# Editing a minibinder against 6,7-dimethyl-8-ribityllumazine synthase

The target was 6,7-dimethyl-8-ribityllumazine synthase from the Parcubacteria group.

Target sequence: MLKKQYQDIIPQTSATFRESKIGVVVGLFNRELTESLEKKCIATLKNAGISEDSITVAHVPGAFEIPLACQRLAQTKKYNALIALGVIIKGDTYHFELIANECARGVMDVMLKHDAPIVFEVLAGSREDMEKRCGDDEYNKGIEAANVALLLLKELPNLL

Starting binder: GEEVLEERIVDISSDSTLIDLSKFFDIHLRRVSKDTFQAFLVLVMPDGTVHIYPVKKLKAGKNRPRFMGYIIDPLDSKKARVRRVPY

Predicted starting complex, target first:
Amino acid sequence: MLKKQYQDIIPQTSATFRESKIGVVVGLFNRELTESLEKKCIATLKNAGISEDSITVAHVPGAFEIPLACQRLAQTKKYNALIALGVIIKGDTYHFELIANECARGVMDVMLKHDAPIVFEVLAGSREDMEKRCGDDEYNKGIEAANVALLLLKELPNLL
Amino acid sequence: GEEVLEERIVDISSDSTLIDLSKFFDIHLRRVSKDTFQAFLVLVMPDGTVHIYPVKKLKAGKNRPRFMGYIIDPLDSKKARVRRVPY
Repeated sequence: MLKKQYQDIIPQTSATFRESKIGVVVGLFNRELTESLEKKCIATLKNAGISEDSITVAHVPGAFEIPLACQRLAQTKKYNALIALGVIIKGDTYHFELIANECARGVMDVMLKHDAPIVFEVLAGSREDMEKRCGDDEYNKGIEAANVALLLLKELPNLL
Repeated sequence: GEEVLEERIVDISSDSTLIDLSKFFDIHLRRVSKDTFQAFLVLVMPDGTVHIYPVKKLKAGKNRPRFMGYIIDPLDSKKARVRRVPY
């Protein structure tokens, strides 16, 4: 039931997407997982009609650096949407929660400061959970990130 | 005009109001002054993951954002009219 209704909100190809520019910020920490997110995200965007030349990918060392990179891209005013991809694996005690919380807070601050939509798929959890969410299937969160970005591209002008 | 499929009045007198639209998306209003709100789009994924996006500030009587066939019309500091139209 819920999967069918979710399918109803996934955007179809649109002429708007052909004109859209998307920036993707990807953390390099846990690269095998973040590369999987990145590949699925980009493939989903291209399948929906976003030109490969309209997708800019910026790589940063880890999730803690994602907010600054997002701010740098947002400041250019070149992008209709940004996507933040990252993986933070629970194994640290205090630093795990600090990194995850500050990344999320920092990205929200960038969105409010620059009036810029940023899809946030910086995943935090056990390695097992991350491997499931970064797998080579339809549950890959990179696909979800792309679909949310496409939804925002289509619907956000109606919200303004 | 536009055909209205559903309409309701939502109490927005609180400093924070969640306006339920569908299983997968809602509008959250955070009051920033008497008749002005920061609006957020709330998307709930099938696995429970939540995406939240600031969309714009709304002033009662001036802004009527729409999202996937829903029109949110803050009438005053206490009430909003929510309409669903063909999408």

Every structure and outcome here reflects a prediction model's view of the interface, and none was measured in a lab.

## K to L at position 23, L to N at position 41, Y to F at position 87

Introduced into the starting binder, these edits were predicted to impair binding. The variant had no reliable pose, so only the old contacts offer clues. Binder K23 had hydrogen bonded to target Q5, and binder Y87 to target E155, and neither replacement side chain can form such bonds. The starting binder remained the working design.

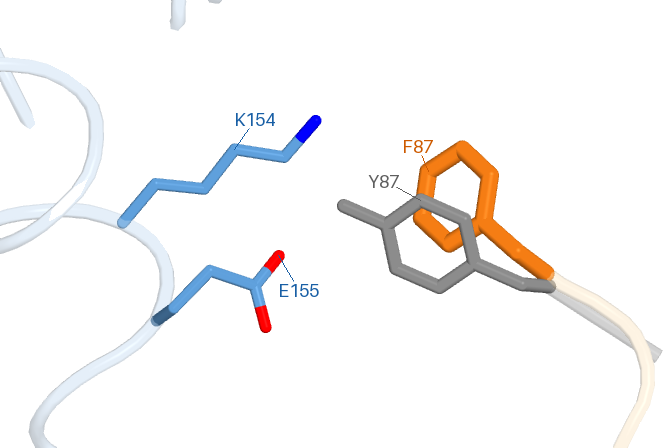
Y to F at position 87, overlaid on the earlier pose near target K154 and E155, with the old side chain gray, the new one orange and target residues blue. Each close-up shows one of several predicted models, with close polar atoms joined by dashes; some don't hold up in repeat predictions, and the text doesn't count them.

## M to F at position 45, M to Q at position 68, Y to I at position 87

Against the working design, predicted binding was weaker, and the placement became uncertain. Binder M45 had nestled against target Y6, E144 and V148, where a rigid ring may fit less easily than flexible methionine. Binder M68 had rested on target I9 and E155. Glutamine made that position more polar, while isoleucine removed the hydroxyl at 87.

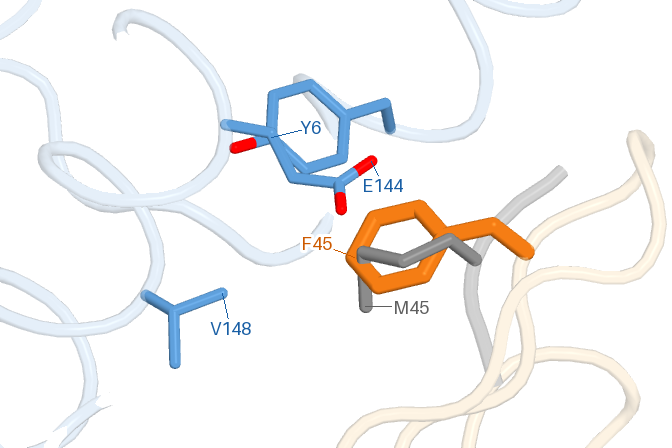
M to F at position 45, with target Y6, E144 and V148.

## L to F at position 43, M to Y at position 45, T to E at position 49

Under these edits, computed affinity moved downward, with no trustworthy pose. Binder L43 had lain against target L151, so rings at both 43 and 45 may have crowded the helical surface. Binder T49 had hydrogen bonded to target K141. Glutamate could pair with that lysine, but target E144 nearby might repel it.

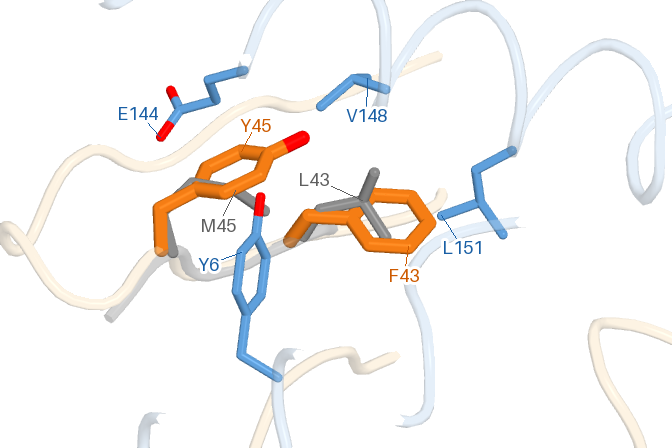
M to Y at position 45 and L to F at position 43, overlaid on the earlier pose with target Y6, E144, V148 and L151.

## R to I at position 30, I to F at position 52, R to L at position 66

The computed outcome of this set was negative for binding, and the binder could not be placed with confidence. Binder R30 had only grazed target L112, and binder I52 target M108 and M111. Binder R66 had met target N158 through packing and a backbone hydrogen bond, which leucine could in principle keep. These contacts did not identify a cause.

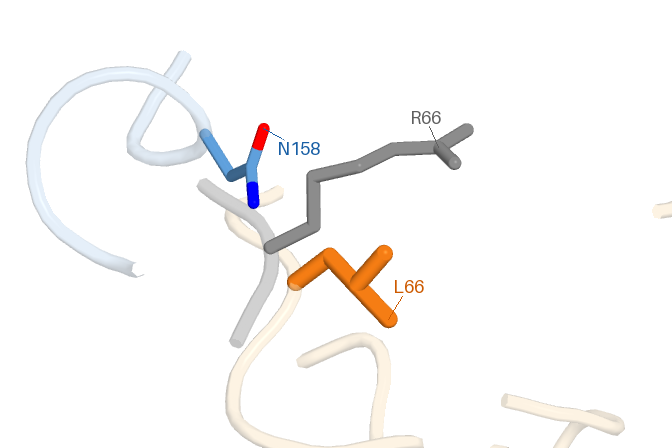
R to L at position 66, with target N158.

## P to I at position 54

Judged against the working design, this variant's predicted hold was looser, and its pose was uncertain. Binder P54, in a strand, had sat against target M108, M111 and L112. Isoleucine is also hydrophobic, so the loss suggests that proline's compact shape or its restraint on the backbone mattered.

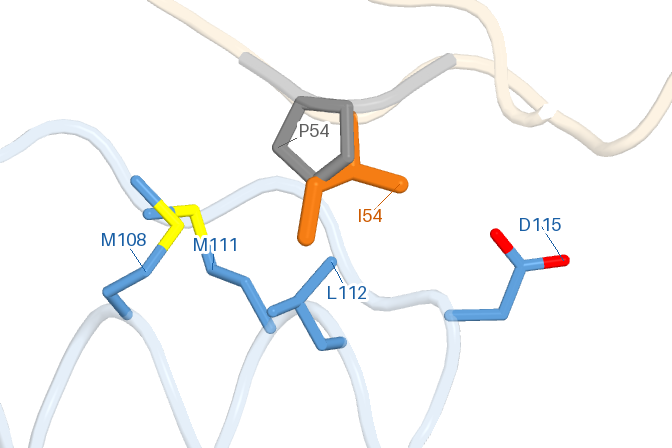
P to I at position 54, with target M108, M111, L112 and D115.

## K to E at position 23, F to P at position 24, Y to F at position 53

When introduced together, these edits greatly improved predicted binding, and the variant became the working design.

In the binder's loop, E23 gave up lysine's contacts with target L2 and Q5 for a salt bridge to target K4 and a backbone hydrogen bond to K3. Binder P24 kept the packing on target Q5, Y6 and I9 and added K4. Binder S22 gained a backbone bond to target K4, and binder D26 a salt bridge to target K3. An acidic, stiffer loop plausibly suited this lysine-rich segment.

Binder F53 stayed on target I118, V119, V148 and L152 but left M111. Removing a hydroxyl may have eased burial in this greasy patch. Binder R66 lost its backbone bond to target N158. No edit was tested alone, so the credit belongs to the set.

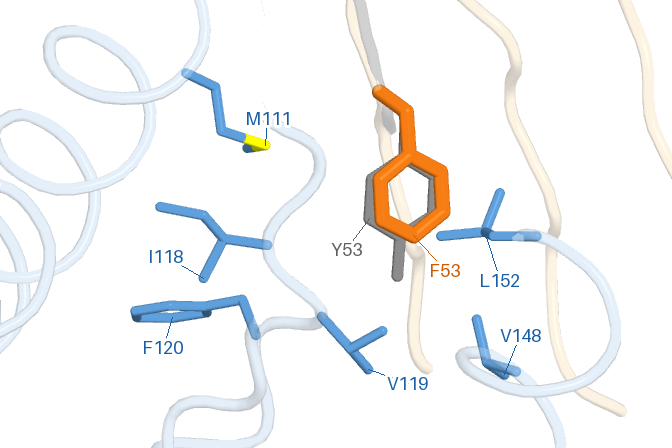
Y to F at position 53, with target M111, I118, V119, F120, V148 and L152.

## V to W at position 55

Compared with the working design, predicted binding was stronger, and the edit was carried forward. Valine had leaned on target L159, yet tryptophan only brushed target L156. Elsewhere, binder F25 gained packing on target I9 and L151, while binder D47 lost its salt bridge to target R133 and binder T49 its bond to target K141. The gain may have come from the binder resettling, since the new ring's own contacts did not explain it.

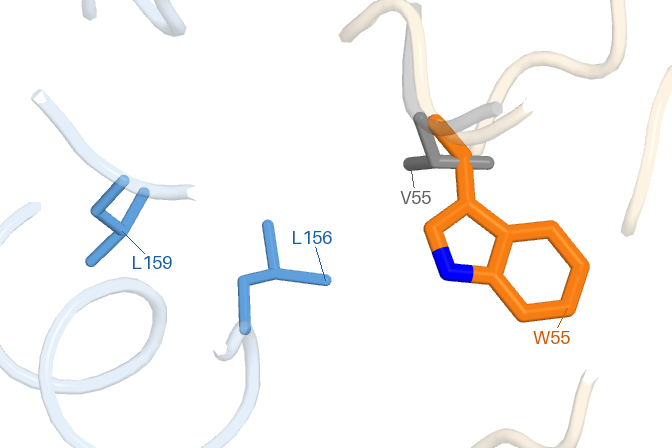
V to W at position 55, with target L156 and L159.

## S to T at position 22, F to Y at position 25, D to E at position 47

Under these edits, predicted affinity fell sharply. Binder S22 had touched target M1 and bonded to the backbone of K4, whereas threonine made no lasting contact. Binder Y25 kept target L151 but lost I9, and binder E47 preserved the salt bridge to target K141. Binder L21 and E23 also lost their backbone bonds to target K3, so a loosened loop may have outweighed the contacts gained at 43 and 49.

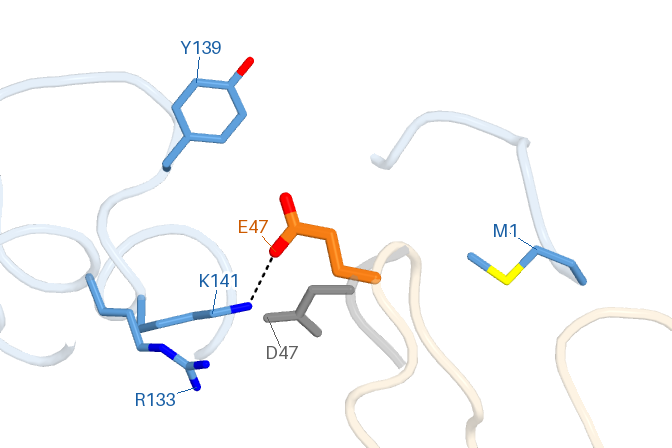
D to E at position 47, with target M1, R133, Y139 and K141.

## S to Y at position 22

The computed outcome was essentially flat for binding, and the edit was not kept. Tyrosine only skimmed target K3 and K4, without serine's backbone bond. Binder D47 regained target R133 and binder T49 regained target K141, perhaps compensating. The backbone bond at 22 appeared dispensable.

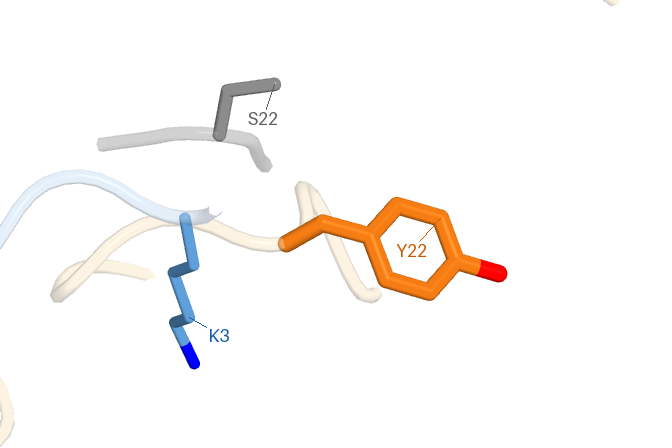
S to Y at position 22 near target K3, with the old binder overlaid on the new pose.

## E to L at position 23, L to F at position 41, I to L at position 52

This variant's predicted hold was far looser than the working design's, with no dependable pose. Leucine at 23 removed the charge that had paired with target K4. Binder L41 had contacted target L156, and binder I52 target M108. Both positions stayed hydrophobic but changed shape, so poor fit could also have contributed.

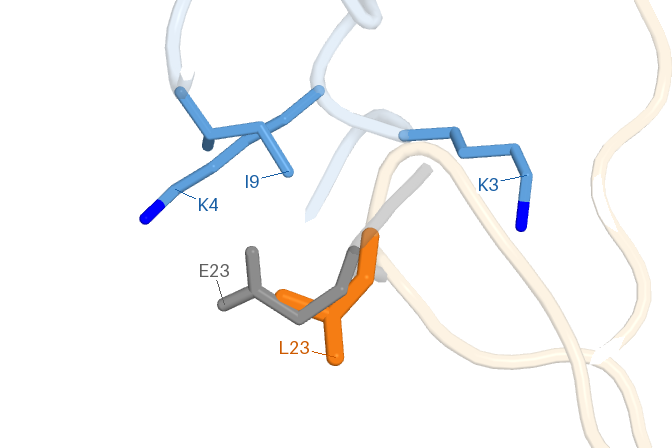
E to L at position 23, overlaid on the earlier pose with target K3, K4 and I9.

## L to Y at position 43, P to L at position 46, Y to F at position 87

Introduced into the working design, these edits severely impaired predicted binding and left the pose unresolved. Binder L43 had fitted against target Y6 and V148, where tyrosine may have been too bulky. Binder P46 had also rested on target Y6, and leucine removed its restraint on the loop. Phenylalanine at 87 could not hydrogen bond to target E155.

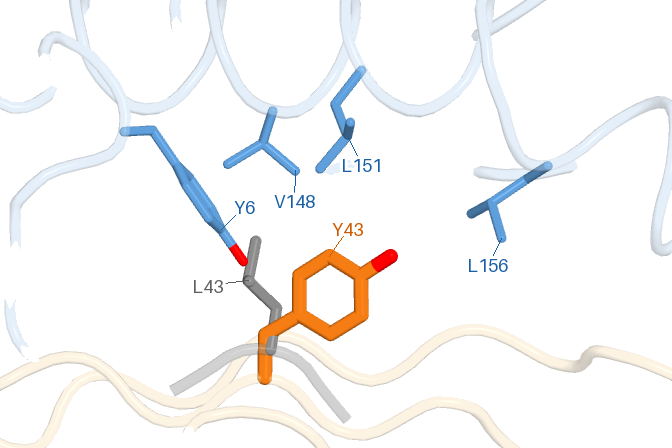
L to Y at position 43, with target Y6, V148, L151 and L156.

## L to V at position 21, R to H at position 30, D to E at position 47

Against the working design, this variant was predicted to be weaker. Binder V21 kept the backbone bond to target K3, and binder H30 lost only a faint touch on target L112. Binder E47 still paired with target K141, but now lay close to the like charge of target E144. That repulsion may have contributed, as may binder M45 slipping off target V148.

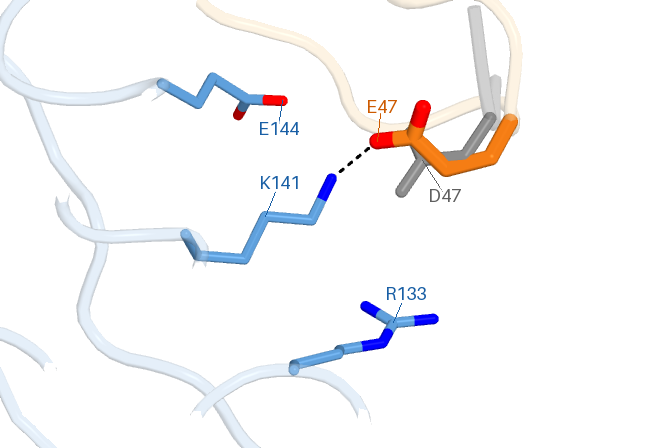
D to E at position 47, with target R133, K141 and E144.

## S to A at position 22, P to Y at position 24, Y to F at position 87

With these edits, computed affinity dropped steeply. Binder Y24 touched the same target residues as proline, but binder A22 hardly reached target K4, and binder L21 and E23 lost their backbone bonds to target K3. Binder F87 traded the hydrogen bond to target E155 for packing on target K4. Since serine at 22 had been replaceable, losing proline's rigidity or tyrosine's hydroxyl seems the likelier cause.

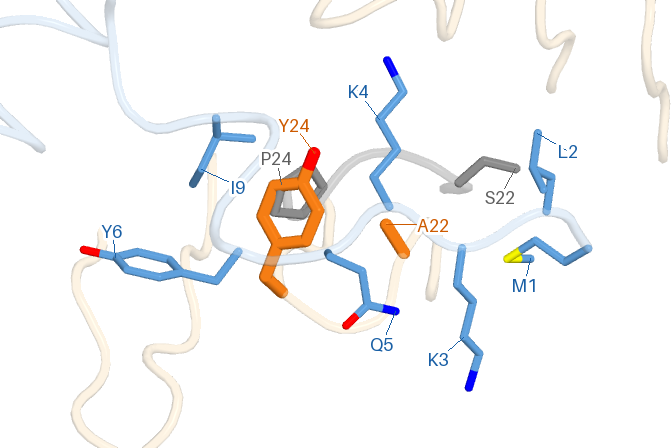
P to Y at position 24 and S to A at position 22, with target M1 through Y6 and I9.

## I to Q at position 52

The computed outcome was strongly negative for binding, and no convincing pose emerged. Binder I52 had packed against target M108. Glutamine is polar and lacks the branching near the backbone that favors strands, so it may have weakened both that contact and the strand carrying binder F53 and P54.

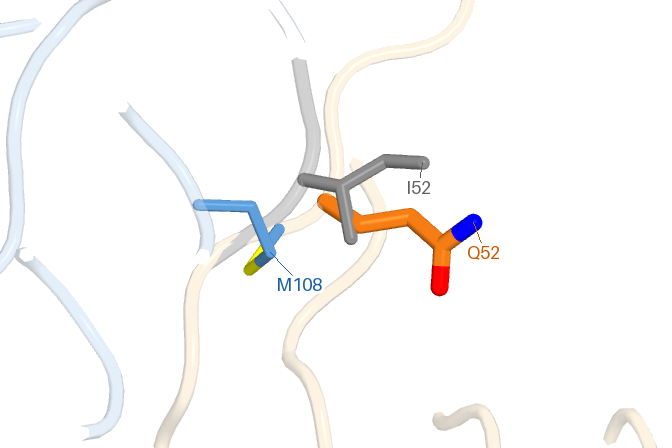
I to Q at position 52, overlaid on the earlier pose with target M108.

## R to V at position 30, D to Y at position 47, F to A at position 67

Judged against the working design, the predicted grip was much looser. Binder Y47 lost the salt bridge to target K141 and found no stable substitute. Binder F67 had covered target L156, while alanine just grazed target N158 and L159. Binder V30 made no lasting contact, and binder P24 came off target Q5 and Y6. Losing a charge pair and a large hydrophobic side chain together probably accounted for much of the drop.

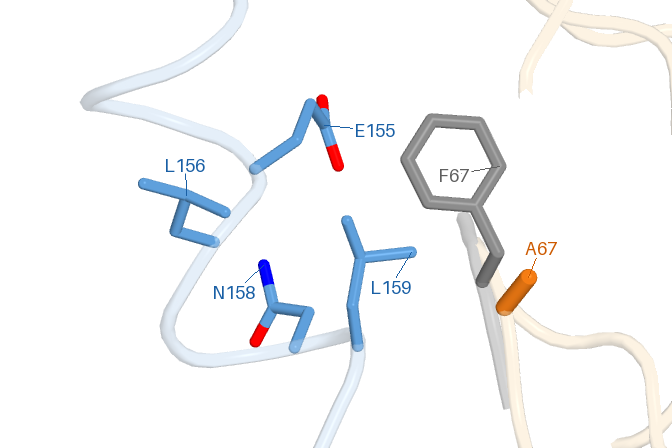
F to A at position 67, with target E155, L156, N158 and L159.

## P to G at position 54

On its own, this edit badly impaired predicted binding. Proline's packing on target M111 and L112 disappeared, leaving glycine in marginal contact with target L160. Binder Q38 also left target L112, and binder L43 left target V148. With isoleucine having lost ground here too, the site seemed to favor proline's particular shape and rigidity.

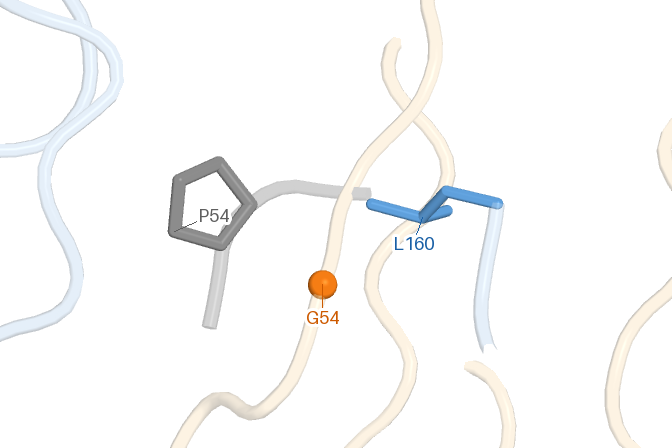
P to G at position 54 near target L160, with the old binder overlaid on the new pose.

## T to S at position 49, W to I at position 55, P to A at position 65

Compared with the working design, predicted binding was stronger, and all three edits were kept. Binder I55 packed on target L159, where tryptophan had only brushed L156. Binder S49 lightly touched target K141 and E144, and position 65 had no lasting contact before or after.

Binder L43, P54 and K56 gained packing on target L151, M108 and L160, respectively, although binder L21 and S22 lost their backbone bonds to the target. Better seating of the strand around 55 is a plausible explanation, but that edit was not isolated.

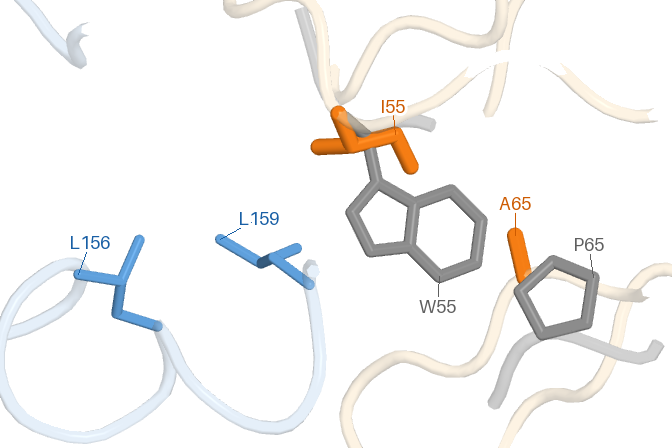
W to I at position 55 and P to A at position 65, with target L156 and L159.

## H to F at position 28, I to V at position 52, D to S at position 76

Under these edits, predicted affinity stayed about level, and the working design was retained. Binder positions 28 and 76 had no persistent target contact in either form. Binder V52 packed on target M108 as isoleucine had, consistent with a branched hydrophobic residue being enough there.

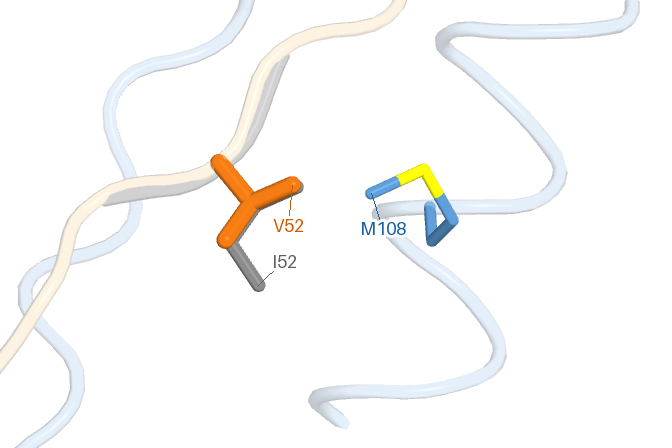
I to V at position 52, with target M108.

## The final design and what this target favors

The best design overall came from the edits at 49, 55 and 65, on top of the earlier ones at 23, 24 and 53. It was predicted to bind far better than the start, with a confidently modelled interface.

Final binder: GEEVLEERIVDISSDSTLIDLSEPFDIHLRRVSKDTFQAFLVLVMPDGSVHIFPIKKLKAGKNRARFMGYIIDPLDSKKARVRRVPY

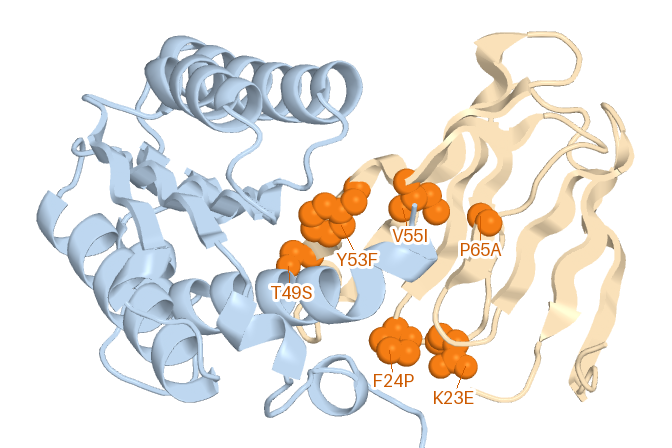
The final complex, with the target pale blue, the binder pale orange and side chains that differ from the start as orange spheres.

The predictions favored a hydrophobic strand at the center. Binder position 52 suited isoleucine or valine against target M108, F53 covered target I118, V119, V148 and L152, and P54 sat on target M108, M111 and L112. Isoleucine at 55 and phenylalanine at 67 met target L159, while binder L43 and M45 lined the helix bearing target V148 and L151.

Around that core, the predictions favored matched polar groups: binder E23 with target K4, D47 with target R133 and K141, H51 with target E121 and E144, and Y87 with target E155. Proline at 24 fitted the target's N-terminal segment.

The clearest things to avoid were isoleucine or glycine at 54 and glutamine at 52, each predicted to hurt on its own. Rings at 43 or 45, replacing D47 and removing the hydroxyl at 87 also accompanied predicted losses, but only alongside other edits, so those warnings are less certain.